The target is the acyl-CoA thioester hydrolase YbgC from Cardiobacteriaceae: MDKVFTTELAVHIGDINYGGHLGHDRLITLLHQARLDFLQQLGANELDCFGCGLIMRRLQVDYLAEAFLRDVLHVEMRVTQLKQARFNLAYRIRRGETLIARAETLMVAFDYRSRQVCALPEAFVQALSEEAHG

The starting antibody Fv, each chain numbered sequentially: VH: EVQLVESGGGLVQPGGSLRLSCAASGFTFSDYEMNWVRQAPGKGLEWVGQIKQKSQGYTTHYAESVKGRFTISRDDSKNSLYLQMNSLKTEDTAVYYCAREEEGVDTILYWGQGTTVTVSS VL: DIVMTQTPLSLSVTPGQPASISCKSSQSSPWGLSTVFANWVLQKPGQSPQRLIYETSNRDSGVPDRFSGSGSGTDFTLKISRVEAEDVGVYYCMQDDELYTFGQGTKLEIK

Backbone model:
């Protein structure tokens, strides 16, 4: 998938550790918010992704530079490895031109009622490939 | 129980054509990506191509070595996968396997017994 | 395309001794993290391939615990802690990140 999804997130006081910069755990929370923004752009959320839910099975993060109070982080996201029941979401996080972090989450379609992995819904796959019009 | 049975192999001249079939049973065929993998005599495994399931639009992908010569298709009503091989070359001589991914893991798990294609003059 | 390179291409092992097979993937993603999984497939003489390990380190059902997979980044390893006669065959690593690519295979023999 070549489409890039974007969002902006500000670093707030609750995100700052004792050392005066964005905490490593708080970055993960910001990635989660970015993922929710990505899903919202598709008309979905983690509990209802066109008929199934999503769970995160794996998270990888490279921490490359620090971020500070009131920084505006530009998060770019791209779907990679689209499979029958899973996809990988790749993240690049910048403060201005400085790359703060890179991350990837392995997302798995999941039926919360049966608590079993299920296939990605056709409508979700279609939404991922749809061109923006307007 | 998942079963995959290939057929249609045989002897063919260079430049000729051959159509392989794979009969599937034990699962809902239309829900699964299907793959062809081949193995030349005394050589390793080589992925040939795939066709995506209905929910991903039946799109196809091919190894560079077969692009433009091979066509993968499927008939979900017959639980059948096909490989149309045209402009055959001697290096296409191989055992051809059909293969199915495991749902959730999404990588190949099930293999057929294979069908042999021999391309020689 | 992601290339999978195996070493060694053949092994001759005394029963009861360990064996180790390495597999290295080429890196093709412009987004920079190494998230390629390696899968391991065994083809016993005269048989169809059978999967042993998926997603780098998970054994398939029925695979003995003497088989283990590991790896990070682009480097992957299959280990057999104690080789048995039934382990004879050709071992392939396989990536499934960008379509499918197999390594060249490693032939395991008993000496």
């Amino acid at each position: 998938m070549d489409k890039v999804f974007t969002t902006e997130l500000a670093v707030h006081i609750g995100d700052i550790n004792y050392g005066g910069h964005l905490g490593h755990d708080r970055l993960i929370t910001l990635l989660h918010q970015a993922r929710l923004d990505f899903l919202q752009q598709l008309g979905a959320n983690e509990l209802d992704c066109f008929g199934c839910g999503l769970i995160m099975r794996r998270l990888q993060v490279d921490y490359l530079a620090e971020a500070f109070l009131r920084d505006v982080l530009h998060v770019e996201m791209r779907v990679t490895q689209l499979k029958q029941a899973r996809f990988n979401l790749a993240y690049r996080i910048r403060r201005g031109e400085t790359l703060i972090a890179r991350a990837e989450t392995l997302m798995v379609a999941f039926d919360y009622r049966s608590r079993q992995v299920c296939a990605l819904p056709e409508a979700f796959v279609q939404a991922l490939s749809e061109e923006a019009h307007g | 129980e998942v079963q995959l049975v290939e057929s249609g192999g045989g002897l063919v001249q260079p430049g000729g054509s051959l159509r392989l079939s794979c009969a599937a049973s034990g699962f809902t065929f239309s829900d699964y990506e299907m793959n062809w993998v081949r193995q030349a005599p005394g050589k390793g495994l080589e992925w040939v191509g795939q066709i995506k399931q209905k929910s991903q639009g039946y799109t196809t992908h091919y190894a560079e070595s077969v692009k433009g010569r091979f066509t993968i298709s499927r008939d979900d009503s017959k639980n059948s996968l096909y490989l149309q091989m045209n402009s055959l070359k001697t290096e296409d001589t191989a055992v051809y396997y059909c293969a199915r991914e495991e749902e959730g893991v999404d990588t190949i798990l099930y293999w057929g017994q294979g069908t042999t294609v021999t391309v020689s003059s | 395309d992601i290339v999978m390179t195996q070493t060694p291409l053949s092994l001759s092992v005394t029963p009861g001794q360990p064996a180790s097979i390495s597999c290295k993937s080429s890196q093709s993603s412009p987004w920079g993290l190494s998230t390629v999984f390696a899968n391991w497939v065994l083809q016993k003489p005269g048989q169809s391939p059978q999967r042993l390990i998926y997603e780098t380190s998970n054994r398939d059902s029925g695979v003995p615990d003497r088989f283990s997979g590991s790896g990070s980044g682009t480097d992957f390893t299959l280990k057999i802690s104690r080789v048995e006669a039934e382990d004879v065959g050709v071992y392939y690593c396989m990536q499934d990140d960008e379509l499918y690519t197999f390594g060249q295979g490693t032939k395991l023999e008993i000496k």

All structures and binding outcomes here are computed predictions rather than measurements.

With tryptophan in place of light-chain Tyr100, in CDR-L3, predicted affinity falls. The tyrosine only grazes target Lys83, and the variant cannot be placed reliably on the target. The larger ring may be hard to accommodate, but so faint a contact explains little.

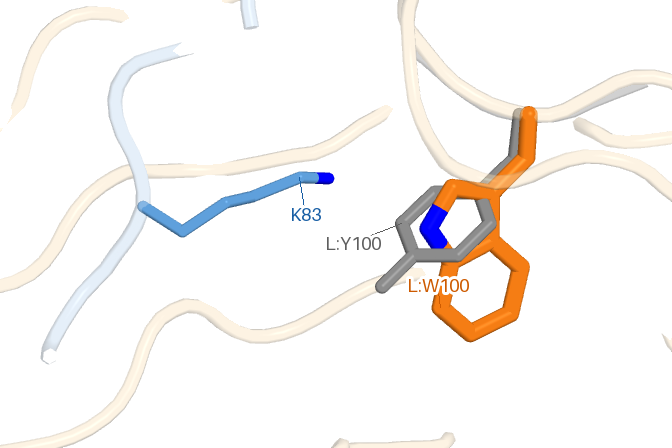
Tryptophan (orange) in place of light-chain Tyr100 (gray), with target Lys83 (blue). Only one of the repeated predictions is pictured each time, with dashes for its possible hydrogen bonds; the text follows the consensus of the predictions, so the two can differ.

The next variant has aspartate in place of heavy-chain Glu103, leucine in place of heavy-chain Asp106 and leucine in place of light-chain Phe37, and it is inferior by the score. In the parent's CDR-H3, Asp106 hydrogen-bonds to the backbone of target Gln84, Ala85 and Arg86, while Glu103 hardly reaches the target. Phe37, in CDR-L1, rests against target Arg58 and Leu106. No dependable pose emerges. Leucine's inability to accept the aspartate's hydrogen bonds is a plausible cause, though untested alone.

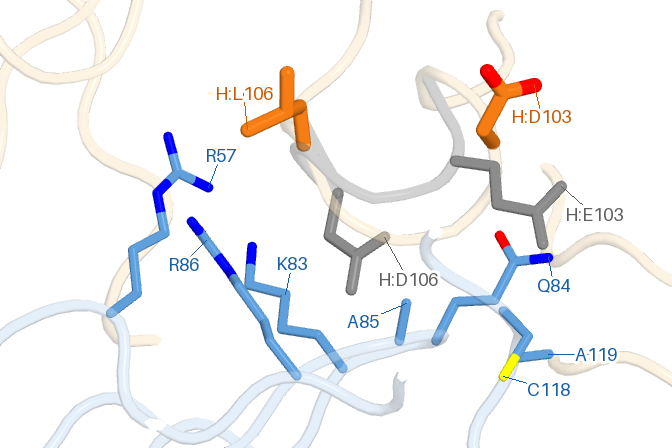
Leucine in place of heavy-chain Asp106 and aspartate in place of Glu103, overlaid on the parent's pose near target Lys83 to Arg86, Cys118 and Ala119.

Predicted binding is weaker with asparagine in place of heavy-chain Asp106, phenylalanine in place of light-chain Trp31 and glycine in place of light-chain Leu33. In the parent's CDR-L1, Trp31 covers a patch around target Met77, Arg78 and Arg92, and Leu33 meets target Asp62 and Arg102. The variant's placement is uncertain, which could reflect either the smaller light-chain residues or the charge lost from CDR-H3.

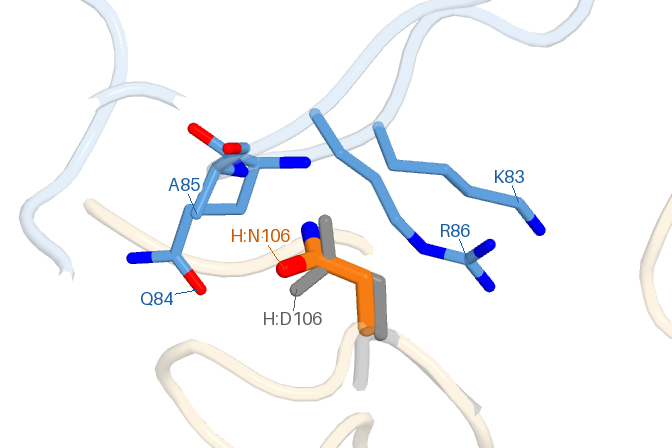
Asparagine in place of heavy-chain Asp106, with target Lys83 to Arg86.

When the light chain takes phenylalanine in place of Glu55 and isoleucine in place of Asp96, the modelled interaction gets weaker. Glu55, in CDR-L2, forms salt bridges with target Arg57 and Arg86, and Asp96, in CDR-L3, also pairs with that Arg86. Hydrophobic side chains cannot balance these positive charges, which probably explains why no convincing complex forms.

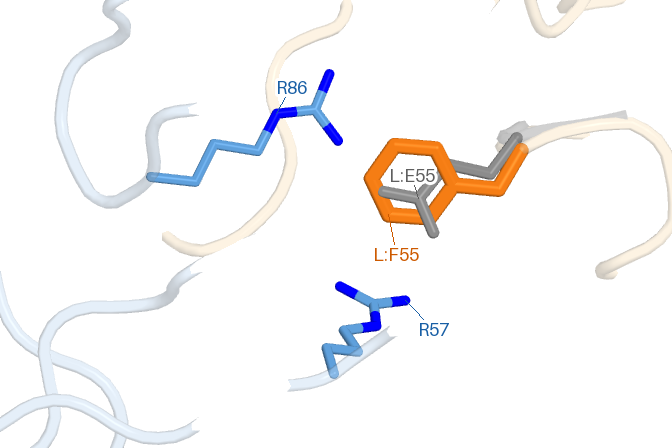
Phenylalanine in place of light-chain Glu55, overlaid on the parent's pose near target Arg57 and Arg86.

With tryptophan in place of heavy-chain Glu33 and arginine in place of heavy-chain Gln56, predicted affinity rises sharply, and this variant becomes the parent. In CDR-H1, the glutamate has no lasting contact, whereas tryptophan lies against target Lys83 and Gln84, although heavy-chain Tyr32 loses touch with the latter. In CDR-H2, arginine keeps glutamine's contacts with target Val125 and the Lys83 backbone, and adds a hydrogen bond to the Gln84 backbone. Either swap could improve the hold on this target loop.

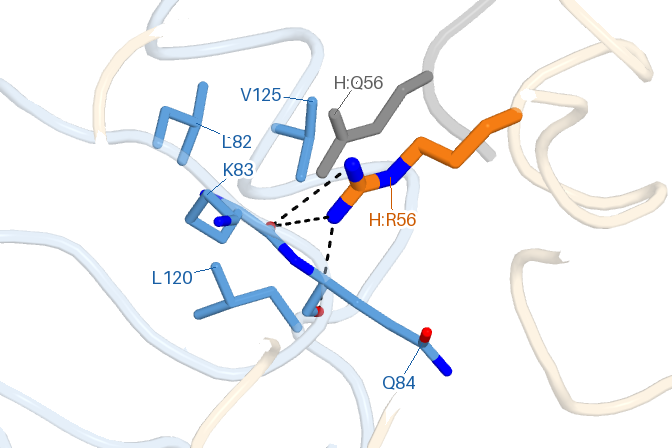
Arginine in place of heavy-chain Gln56, with target Lys83, Gln84 and Val125.

Restoring glutamate in place of heavy-chain Trp33 and glutamine in place of heavy-chain Arg56, with glycine in place of light-chain Thr35, makes predicted binding far weaker. The reversions undo the preceding gains, and glycine removes a CDR-L1 side chain that leans on target Glu104. This variant differs from the starting design only by that glycine yet lacks a reliable pose, suggesting that the threonine helps seat its loop.

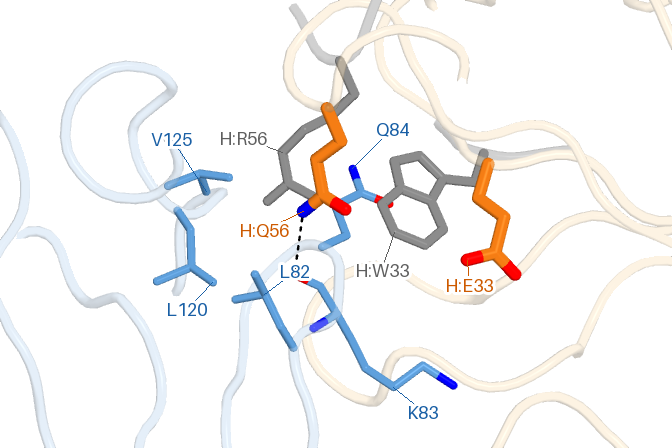
Glutamine in place of heavy-chain Arg56 and glutamate in place of Trp33, with target Lys83, Gln84 and Val125.

A variant with tyrosine in place of heavy-chain Trp33 and glutamine in place of heavy-chain Arg56 is inferior by the score. Tyrosine still covers target Lys83 and Gln84 and gains a backbone hydrogen bond to the latter, but glutamine lacks arginine's bond to the Gln84 backbone. The contacts point toward the loss of arginine, although the smaller ring may also matter.

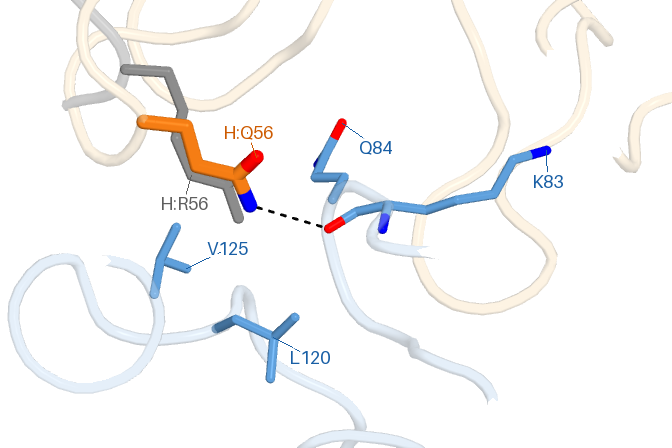
Glutamine in place of heavy-chain Arg56, with target Lys83, Gln84 and Val125.

The modelled interaction gets much weaker with proline in place of heavy-chain Asp106 and valine in place of light-chain Leu33. Proline removes the carboxylate that holds the target backbone from Gln84 to Arg86, and it may distort CDR-H3. Valine shortens a side chain that reaches target Gln60, Asp62, Ala103 and Glu104. Both could contribute, and there is no trustworthy pose to distinguish them.

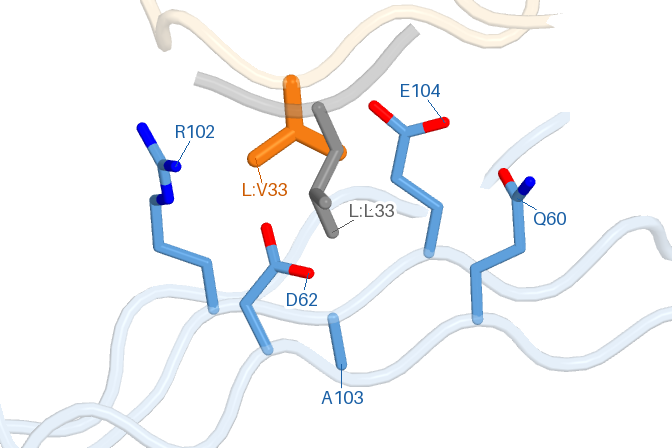
Valine in place of light-chain Leu33, with target Gln60, Asp62 and Arg102 to Glu104.

Serine in place of both light-chain Trp31 and Phe37 leaves predicted affinity essentially unchanged, and the parent is retained. The tryptophan's broad contact around target Arg78 gives way to a faint one with Thr80. The phenylalanine's packing against target Arg58, Arg86 and Leu106 dwindles to a brush with Arg58. Despite the surface they cover, these rings appear dispensable as a pair.

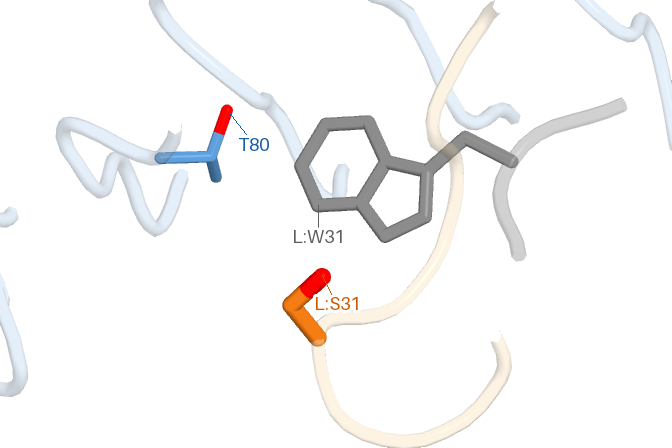
Serine in place of light-chain Trp31 near target Thr80, with the parent overlaid on the variant's pose.

With leucine in place of heavy-chain Glu103, predicted binding is stronger, and the swap is carried forward. Glutamate touches target Cys118 and hydrogen-bonds to the Ala119 backbone. Leucine gives up that bond but nestles among target Gln84, Ala85, Cys118 and Ala119. This largely nonpolar patch probably suits a hydrocarbon side chain better than a charge that must shed water to enter it.

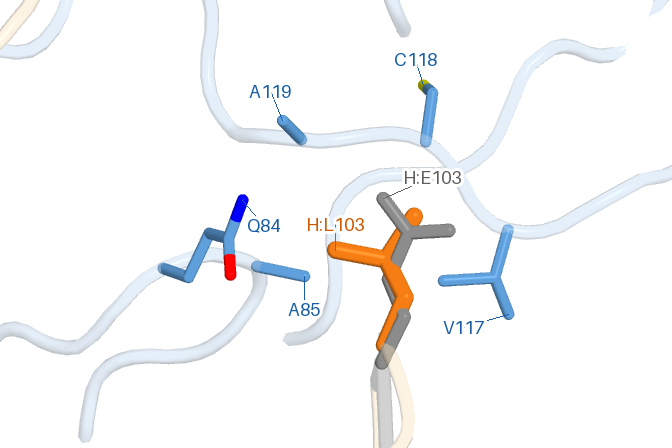
Leucine in place of heavy-chain Glu103, with target Gln84, Ala85, Cys118 and Ala119.

Predicted affinity falls steeply when the heavy chain carries asparagine in place of Trp33, lysine in place of Gln53 and asparagine in place of Asp106. The original residues all face the target loop around Gln84, though Gln53, in CDR-H2, only skims it. The variant finds no settled position, perhaps because that loop loses an aromatic partner and a charged hydrogen-bond acceptor together.

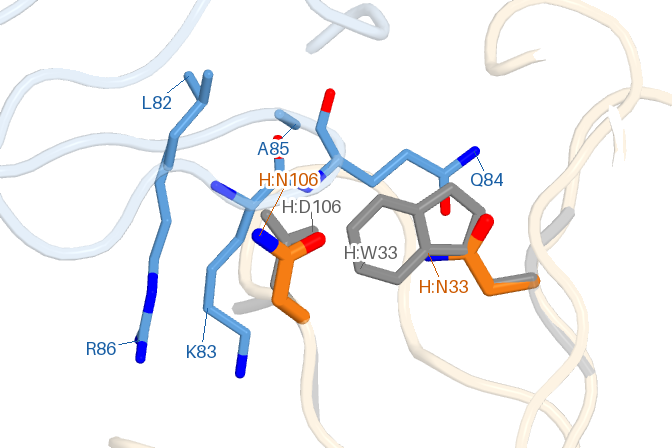
Asparagine in place of heavy-chain Asp106 and Trp33, overlaid on the parent's pose near target Leu82 to Arg86.

Combining leucine in place of heavy-chain Trp33, glutamine in place of light-chain Trp31 and threonine in place of light-chain Asp97 gives a variant that is superior by the score and becomes the parent. Leucine keeps contact with target Gln84 but not Lys83. Glutamine leaves the target's Arg78 patch for Thr80, and threonine, in CDR-L3, touches target Gln81 without the aspartate's hydrogen bond. Target Gln84 also loses its bond to the heavy-chain Asp31 backbone, while gaining one to heavy-chain Gln53 and packing against Arg56 of the same chain. The smaller leucine may permit this rearrangement, but no swap is isolated.

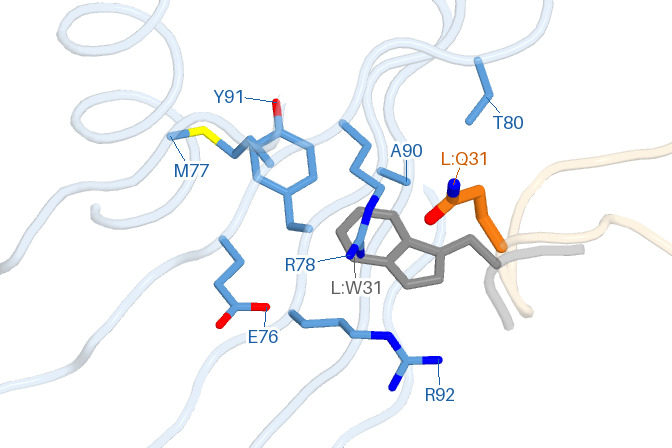
Glutamine in place of light-chain Trp31, with target Arg78, Thr80 and Arg92.

With glutamine in place of heavy-chain Arg56, glutamate in place of heavy-chain Leu103 and phenylalanine in place of light-chain Gln31, the modelled interaction gets far weaker. The variant, which cannot be positioned with confidence, gives up arginine's reach to the target Gln84 backbone, leucine's fit against target Ala85 and Cys118, and the glutamine beside target Thr80. Earlier variants suggest that the heavy-chain reversions contribute, while the phenylalanine's share is unknown.

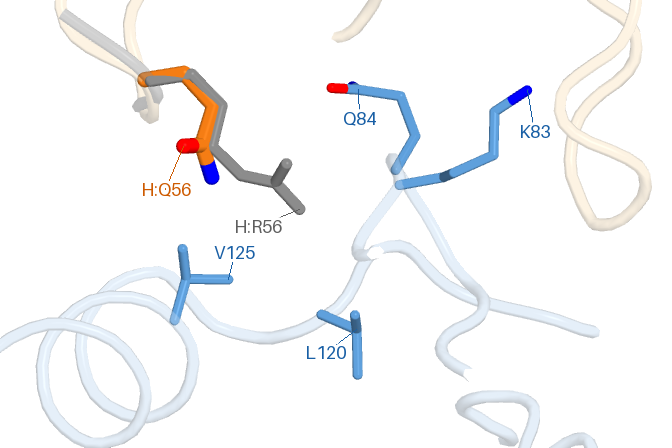
Glutamine in place of heavy-chain Arg56, overlaid on the parent's pose near target Lys83, Gln84 and Val125.

Arginine in place of heavy-chain Gln53 makes predicted binding weaker. The glutamine's hydrogen bond to target Gln84 is exchanged for a glancing contact with Ala119. Heavy-chain Leu33 and Arg56 also stop packing against that Gln84, and Arg56 loses its bond to the target Lys83 backbone. A longer, charged side chain here seems to unsettle its neighbours, and a new contact between heavy-chain Leu103 and target Val117 does not compensate.

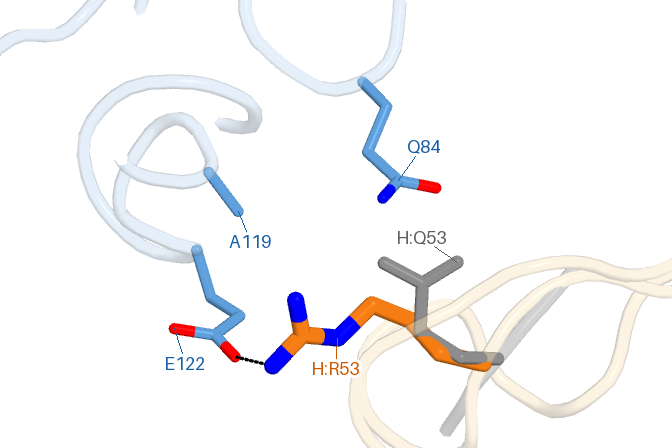
Arginine in place of heavy-chain Gln53, with target Gln84, Ala119 and Glu122.

With leucine in place of heavy-chain Gln53 and tyrosine in place of light-chain Leu33, predicted affinity falls. Leucine cannot keep the hydrogen bond to target Gln84, and heavy-chain Arg56 loses its bonds to the target backbone. Tyrosine trades contacts with target Arg102 and Ala103 for Ala90 and Arg92, hydrogen-bonding to the latter. The losses in CDR-H2 probably outweigh this new bond.

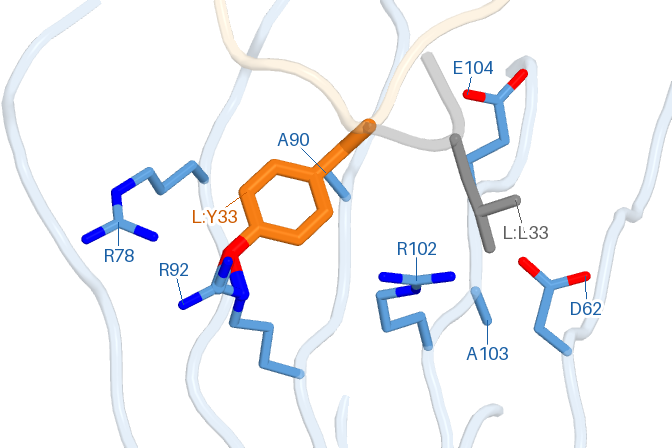
Tyrosine in place of light-chain Leu33, with target Ala90, Arg92, Arg102 and Ala103.

The best design overall carries heavy-chain Leu33, Arg56 and Leu103 with light-chain Gln31 and Thr97. Its interface is modelled with confidence, and its predicted binding is far stronger than that of the starting design.

Its sequence is: VH: EVQLVESGGGLVQPGGSLRLSCAASGFTFSDYLMNWVRQAPGKGLEWVGQIKQKSRGYTTHYAESVKGRFTISRDDSKNSLYLQMNSLKTEDTAVYYCAREELGVDTILYWGQGTTVTVSS VL: DIVMTQTPLSLSVTPGQPASISCKSSQSSPQGLSTVFANWVLQKPGQSPQRLIYETSNRDSGVPDRFSGSGSGTDFTLKISRVEAEDVGVYYCMQDTELYTFGQGTKLEIK

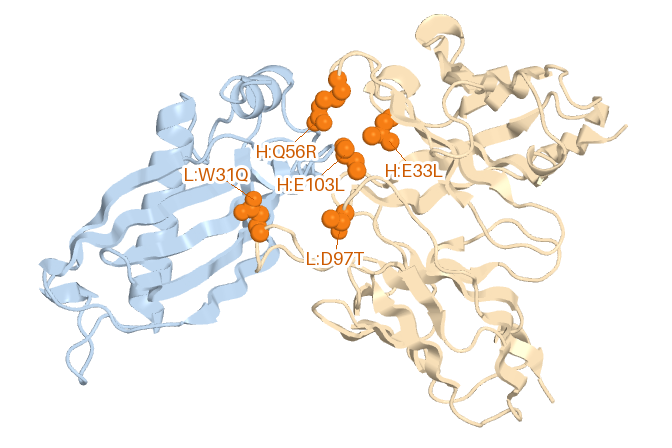
The final complex, with the target pale blue, the binder pale orange and side chains that differ from the start as orange spheres.

The predictions favor a binder that surrounds the target from Lys83 to Arg86. On the heavy chain, this means aspartate at 106 to accept hydrogen bonds from the target backbone, arginine at 56 to donate them, and glutamine at 53 to pair with target Gln84. Leucine suits heavy-chain position 103, beside target Ala85, Cys118 and Ala119, and the better variants have leucine or tryptophan at heavy-chain position 33. On the light chain, acidic Glu55 and Asp96 complement target Arg86, with Glu55 also reaching Arg57, while the small polar Ser34 and Thr35 hydrogen-bond to target Gln81 and Glu104. Large rings at light-chain positions 31 and 37 appear optional.

The predictions disfavor replacing those acidic anchors, returning glutamate to heavy-chain position 103, exchanging heavy-chain Gln53 for a basic or hydrophobic residue, and putting glycine at light-chain position 35 or tryptophan at 100. Only heavy-chain positions 53 and 103 and light-chain position 100 are tested by single swaps against a parent, so the other preferences are inferred from combined swaps and modelled contacts.